# Side-chain replacements in a minibinder for an anti-sigma factor antagonist

The target is an anti-sigma factor antagonist from Virgisporangium, possibly one domain of the full protein.

Target sequence: MVTPHGDIDLVTSPEFHTAVHAAIDEGATALVIDLSDAGFLDSTALGVLVSAHRRLKDRLAIAAARPVVQRLFEVTQFTTVLRIYPTVDGALDDLRP

Starting binder sequence: SLDVELLSSIVRKLATQYKILKKKIDRGRRAGRNDADFRLNVRLNPVILGAIRIFTQDAADEAAASRENPRRNAARVREARRRLREVEAQ

Predicted structure:
Amino acid sequence: MVTPHGDIDLVTSPEFHTAVHAAIDEGATALVIDLSDAGFLDSTALGVLVSAHRRLKDRLAIAAARPVVQRLFEVTQFTTVLRIYPTVDGALDDLRP
Amino acid sequence: SLDVELLSSIVRKLATQYKILKKKIDRGRRAGRNDADFRLNVRLNPVILGAIRIFTQDAADEAAASRENPRRNAARVREARRRLREVEAQ
């Protein structure tokens, strides 16, 4: 599980990218990205989510987005592409084999 | 990693949302709005534009690196660049 903190922007997106892809490289068959402590995502952060989706497809879950980030997902229609859950527990339950 | 088809589809969706949101922002500014929803739209729109720029370049880079489906990839990159130019002209 990856839990970014604060805004994910041009400065912090490389760290986010590294954490996500390292988890996948280490053999994670499914991944939850916990956005409960993320203040905002910029365009670079959206790119990280897309690249993770290409590697994991339906084994990637995005959870607990704050209202600003949830609105971003809705207006970009990422809600039709990514599996997005209101809670981490709900995401973990759906990913359980 | 990311293929041209996925990237071009994302650019298309983002361009559509950018245009819708920009019209809402323009109408709200003319009406003198400053409520929370209006302020959120103002904050979101530049993020969407930045994403369109990033993914358009990613699509072009992937098309240049890929030897598969060159005509289709080239058409998808041309479309993504057209959509970017349209949103930048607004």

Every structure and binding effect described here is computed, and none has been measured.

## Step 1: threonine in place of Ser8

Binder Ser8, in helix 1, has no lasting contact with the target. What does an extra methyl group do here?

Result: The replacement is expected to reduce affinity greatly, and the binder can no longer be placed reliably on the target. Threonine suits helices rather poorly, but no contact explains a loss this large. Ser8 stays.

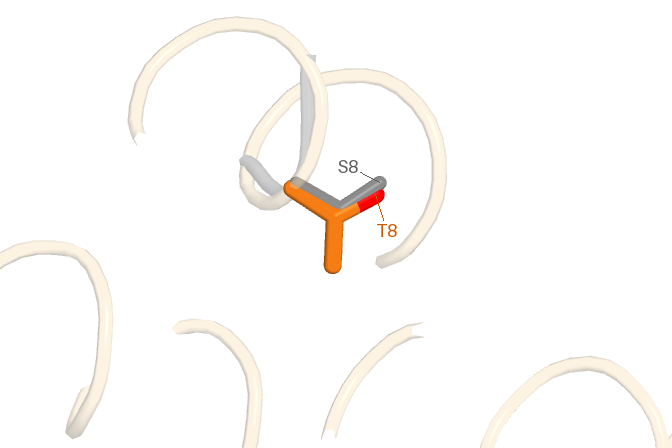
Threonine in place of Ser8 is overlaid on the earlier pose with no target residue near enough to draw; close-ups show old side chains gray, new ones orange and target residues blue. Each close-up shows one of several predicted models, with close polar atoms joined by dashes; the text follows the consensus of the predictions, so the two can differ.

## Step 2: tryptophan in place of Arg43

Binder Arg43, in helix 2, lies against target Phe40. Would an aromatic partner suit that ring?

Result: Tryptophan is expected to reduce affinity sharply, and the modelled binding position becomes uncertain. Arginine's flexible chain may follow the face of Phe40 in a way that a broad, rigid indole cannot. Arg43 is retained.

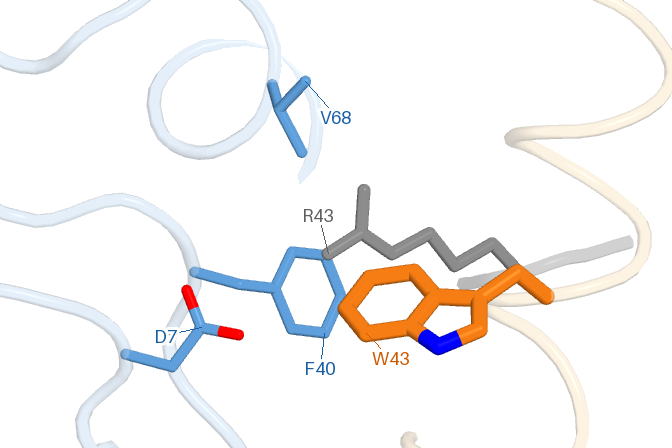
Tryptophan in place of Arg43 is overlaid on the earlier pose, with target Asp7, Phe40 and Val68.

## Step 3: leucine in place of Gln90

Gln90 ends the binder chain and has no regular partner on the target. Can a replacement here matter?

Result: It is expected to enhance affinity greatly, and this variant becomes the best design so far. Leu90 also stays clear of the target, yet the pose shifts. Binder Leu2 now meets target Val81, while binder Ile10 and Leu14 reach target Gln77. Binder Asp3, Ile10 and Gln17 lose their hold on target Arg54, Val50 and Val75, respectively. The gain may come from this resettling of helix 1, though why Leu90 prompts it is unclear.

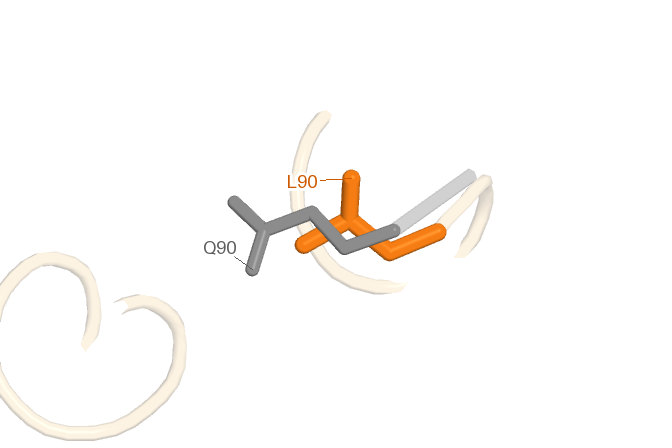
Leucine in place of Gln90 is shown, with no target residue close enough to draw.

## Step 4: methionine in place of Leu14, alanine in place of Val47

Binder Leu14, in helix 1, touches target Thr76 and Gln77. Binder Val47, in helix 2, nestles among target Phe40, Asp42, Leu46 and Leu72. What follows when one side chain lengthens and the other shrinks?

Result: Together they are expected to reduce affinity substantially, so neither is kept. Met14 preserves both contacts, whereas Ala47 reaches only Phe40. An underfilled, largely hydrophobic pocket is a plausible cause, although methionine may contribute.

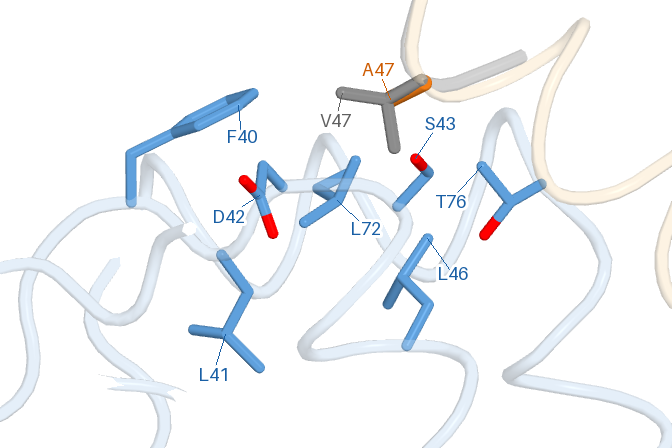
Alanine in place of Val47 is shown with target Phe40, Asp42, Leu46, Leu72 and their neighbors.

## Step 5: proline in place of Leu2, arginine in place of Gln17, isoleucine in place of Leu44

In binder helix 1, Leu2 touches target Val81 and Gln17 just grazes target Val75. In helix 2, Leu44 rests on target Phe40 and Leu72. How do the three replacements fare together?

Result: The set is expected to enhance affinity, and all three are carried forward. Pro2 gives up the Val81 contact, Ile44 keeps both hydrophobic partners, and Arg17 forms a hydrogen bond to the backbone of Val75. Arginine's reach and donor groups suit a backbone carbonyl, so that bond may help, but the credit cannot be divided.

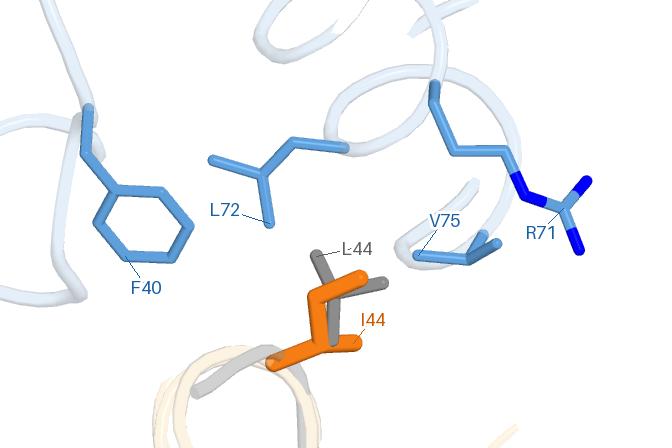
Isoleucine in place of Leu44 is shown with target Phe40, Arg71, Leu72 and Val75.

## Step 6: leucine in place of Phe55

Binder Phe55, in helix 2, sits against target Phe78 and Val81. Does this position need a ring?

Result: Affinity is expected to stay about the same. Leu55 contacts target Val50 instead, suggesting that another sizeable hydrophobic side chain can find a comparable seat on this nonpolar surface. The best design so far keeps Phe55.

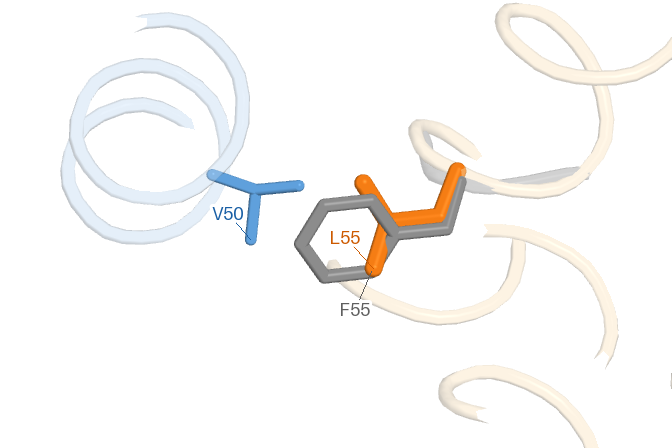
Leucine in place of Phe55 is shown beside target Val50, with the old binder overlaid on the new pose.

## Step 7: leucine in place of Phe55, arginine in place of Gln57

Binder Phe55 again starts against target Phe78 and Val81, while Gln57, also in helix 2, has no steady partner. What does a positive charge add?

Result: The pair is expected to leave affinity essentially unchanged. Leu55 once more finds Val50, and Arg57 does not engage the target, which probably explains why it adds nothing. Neither is adopted.

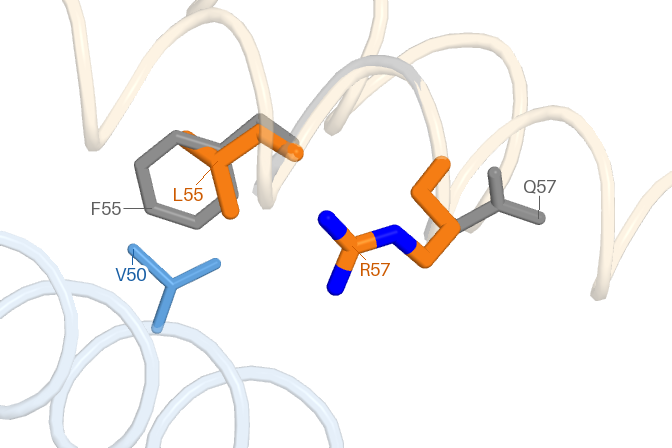
Leucine in place of Phe55 and arginine in place of Gln57 are shown with target Val50, the old binder overlaid on the new pose.

## Step 8: histidine in place of Leu14, glutamine in place of Arg17, valine in place of Ile44

Binder Leu14 touches target Thr76 and Gln77, binder Arg17 bonds to the target's Val75 backbone, and binder Ile44 covers target Phe40 and Leu72. What happens when all three change?

Result: Affinity is expected to fall steeply, and no dependable binding arrangement emerges. Histidine brings polarity to a nonpolar contact, glutamine shortens a hydrogen-bonding arm, and valine removes hydrophobic bulk. Any or all could be responsible, and the set is discarded.

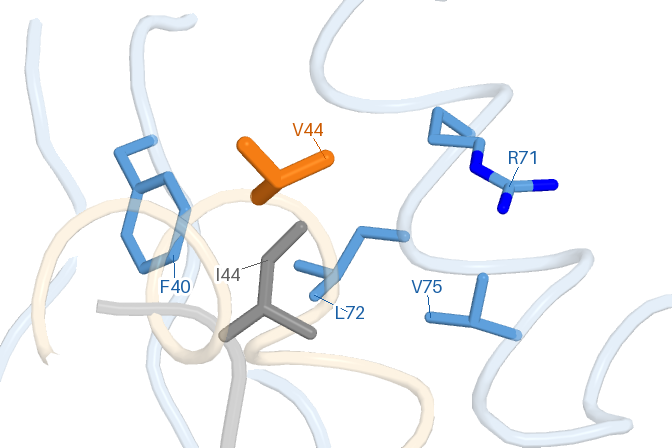
Valine in place of Ile44 is overlaid on the earlier pose, with target Phe40, Arg71, Leu72 and Val75.

## Step 9: methionine in place of Val47

Binder Val47 occupies the pocket formed by target Phe40, Asp42, Leu46 and Leu72. How does a longer hydrophobic side chain fare there?

Result: On its own, methionine is expected to reduce affinity markedly. Met47 still touches Phe40, Asp42 and Leu72, but trades Leu46 for target Leu41. The pocket appears to select for compact shape as well as hydrophobicity, and Val47 remains.

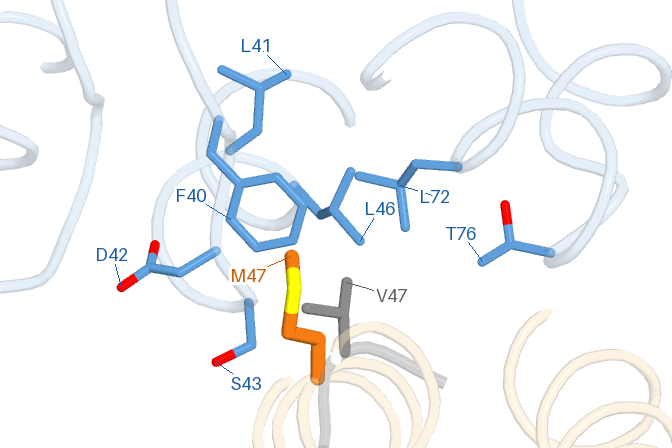
Methionine in place of Val47 is shown with target Phe40, Leu41, Asp42, Leu46, Leu72 and their neighbors.

## Step 10: methionine in place of Ser1, serine in place of Pro2, threonine in place of Val47

Ser1 and Pro2, at the start of the binder, make no sustained target contact. Binder Val47 touches target Phe40, Asp42, Leu46 and Leu72. Can threonine, with nearly the same shape, stand in for it?

Result: This combination is expected to reduce affinity severely and is dropped. Met1 and Ser2 remain off the target, while Thr47 keeps only Asp42 and Leu72. A hydroxyl probably suits these nonpolar surroundings less well than a methyl, though its effect is not isolated.

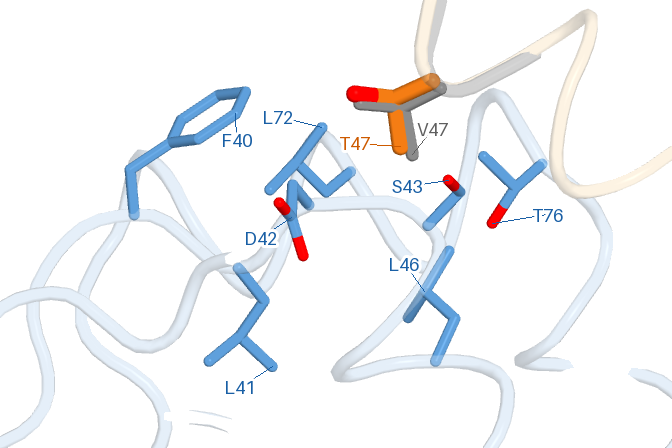
Threonine in place of Val47 is shown with target Phe40, Asp42, Leu46, Leu72 and their neighbors.

## Step 11: isoleucine in place of Pro2

Binder Pro2 opens helix 1 without holding on to the target. What would a branched hydrophobic residue do here?

Result: Little change in affinity is expected. Ile2 reaches target Val81, as leucine once did, but this contact at the tip of the helix seems to be worth little. Pro2 stays.

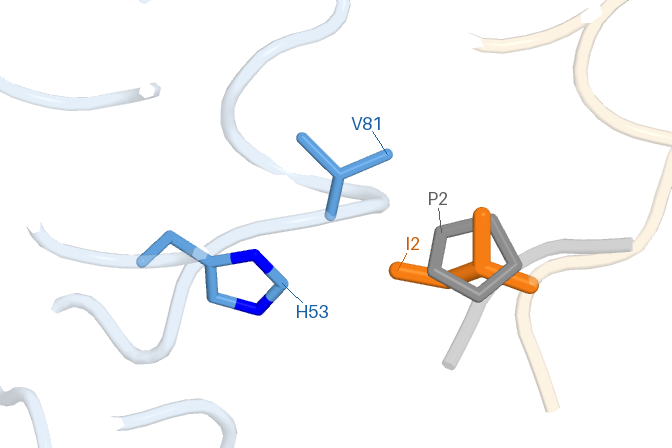
Isoleucine in place of Pro2 is shown with target His53 and Val81.

## Step 12: isoleucine in place of Val11, glutamate in place of Arg29, threonine in place of Val47

Binder Val11 and Arg29, both in helix 1, have no consistent target contacts. Binder Val47 sits among target Phe40, Asp42, Leu46 and Leu72. How does threonine fare in this company?

Result: The three are expected to reduce affinity greatly, and none is kept. Ile11 and Glu29 stay off the target. Thr47 again loses Phe40 and Leu46, and binder Ile44 also slips off Phe40. Two large predicted losses now share threonine, which strengthens the case against it without proving it.

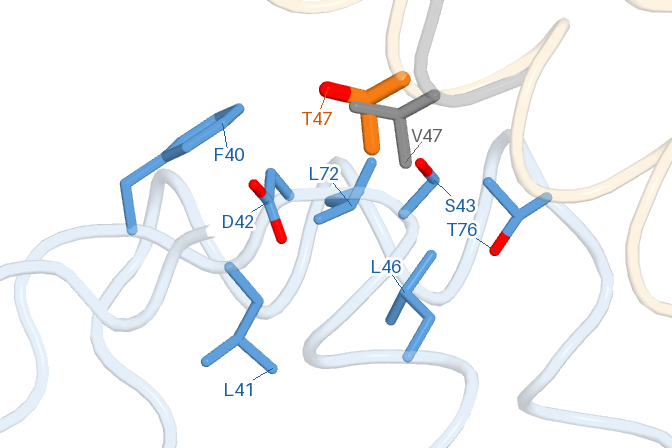
Threonine in place of Val47 appears among target Phe40, Asp42, Leu46, Leu72 and nearby residues.

## Step 13: asparagine in place of Ile48

Binder Ile48, in helix 2, only brushes target Val75 and Thr76. Is so light a contact open to a polar residue?

Result: Asparagine is expected to reduce affinity drastically, leaving the binder without a well-defined position. Isoleucine may support the hydrophobic face of helix 2 more than its contacts suggest, and asparagine is also a poor helix former. Ile48 is retained.

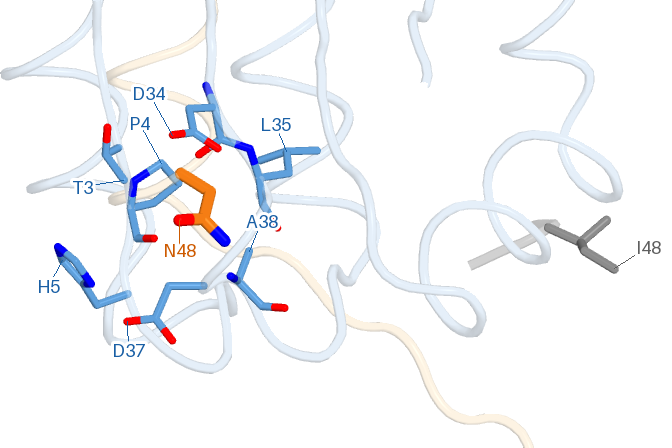
Asparagine in place of Ile48 is overlaid on the earlier pose, with target residues including Pro4, His5, Asp34 and Leu35.

## Step 14: histidine in place of Asn45, serine in place of Arg76

Neither binder Asn45, in helix 2, nor binder Arg76, in helix 3, keeps contact with the target. What comes of replacing both?

Result: The pair is expected to enhance affinity, and both join the best design so far. His45 and Ser76 make no lasting target contacts either, so the interface offers no explanation, and neither can be singled out.

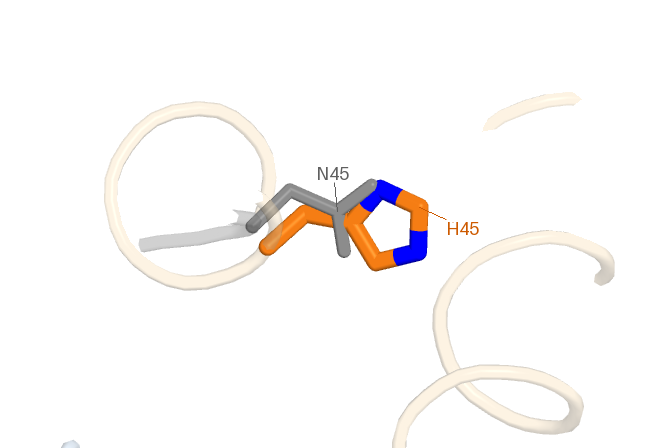
Histidine in place of Asn45 is shown, with no target residue close enough to draw.

## Step 15: phenylalanine in place of Leu6, glutamine in place of Arg17, phenylalanine in place of Tyr18

All three lie in binder helix 1. Leu6 touches target His53, Arg17 bonds to the target's Val75 backbone and now lies along Thr76 and Gln77, and Tyr18 has no steady target partner. How does the helix respond?

Result: These replacements are expected to reduce affinity, so they are set aside. Phe6 adds target Arg54 and Val81 to His53, and Phe18 stays off the target. Gln17, however, keeps only Gln77. Binder Ile10 loses target Phe78 and Val81, and binder Leu14 loses Phe78. The larger ring may lever the helix away, or the missing hydrogen bond may loosen it.

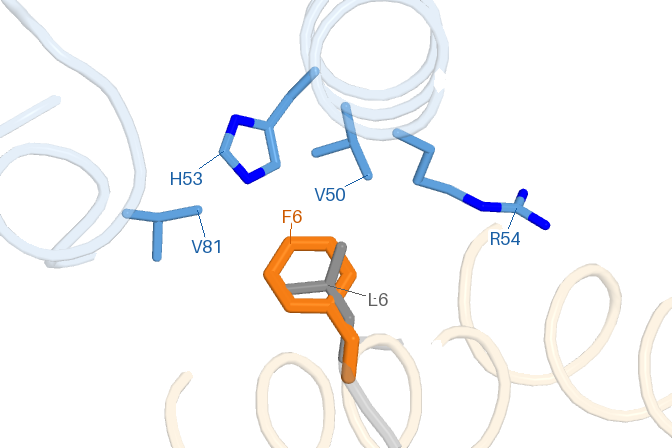
Phenylalanine in place of Leu6 is shown with target Val50, His53, Arg54 and Val81.

## Step 16: serine in place of Phe55

In the best design so far, binder Phe55 spreads over target Leu46, Gly47, Val50 and Phe78. Will a small polar residue serve?

Result: Serine is expected to reduce affinity by a wide margin. Ser55 makes no stable target contact, and binder Ile10 loses Phe78, although binder Val47 picks up target Leu46. Since leucine was tolerated earlier, the position seems to need hydrophobic bulk more than a ring. Phe55 stays.

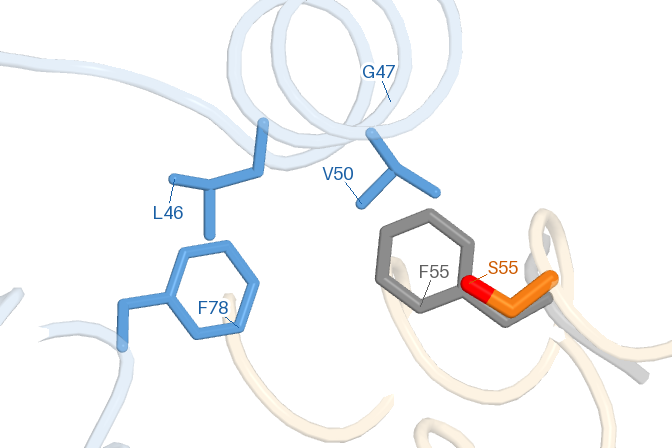
Serine in place of Phe55 is shown with target Leu46, Gly47, Val50 and Phe78.

## The final design

The best design overall comes from step 14 and carries Pro2, Arg17, Ile44, His45, Ser76 and Leu90. Its interface is predicted with confidence, and its affinity is expected to be far higher than that of the starting binder.

Final binder sequence: SPDVELLSSIVRKLATRYKILKKKIDRGRRAGRNDADFRLNVRIHPVILGAIRIFTQDAADEAAASRENPRRNAASVREARRRLREVEAL

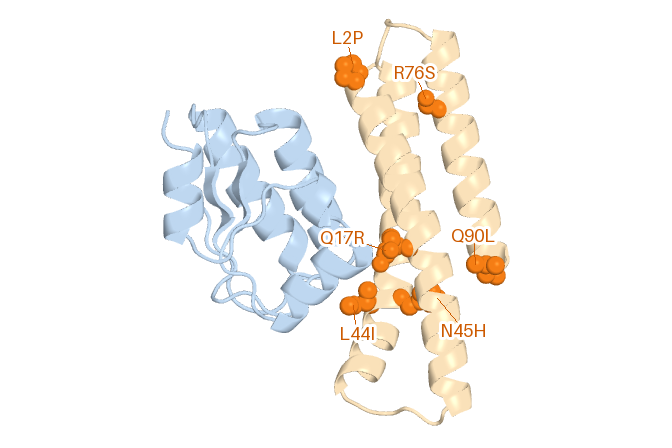
The final complex shows the target in pale blue and the binder in pale orange, with side chains that differ from the start as orange spheres.

## What this target wants from a binder

The predictions favor two helices covering a mostly hydrophobic surface. On binder helix 2, they favor Ile44 against target Phe40 and Leu72, compact nonpolar Val47 beside target Phe40 and Asp42, and hydrophobic Ile48 by target Thr76. Binder Arg43 lies along Phe40. Position 55 calls for a large hydrophobic residue, phenylalanine or leucine, near target Val50. On helix 1, Ile10 and Leu14 cover target Phe78 and its neighbors, while long, polar Arg17 reaches the target's Val75 backbone.

Polar contacts border this surface in the final model, though none was tested alone. Binder Asp37 and Asn41 engage target Arg71, binder Asp3 and Glu62 pair with target Arg54, and binder Lys13 bonds to target Thr80.

In the binder, the predictions argue against threonine at 8, tryptophan at 43, methionine at 47, asparagine at 48 and serine at 55. Alanine or threonine at 47 and glutamine at 17 are also suspect, though those replacements came only alongside others. An added contact need not improve predicted affinity, and residues away from the interface can change it considerably.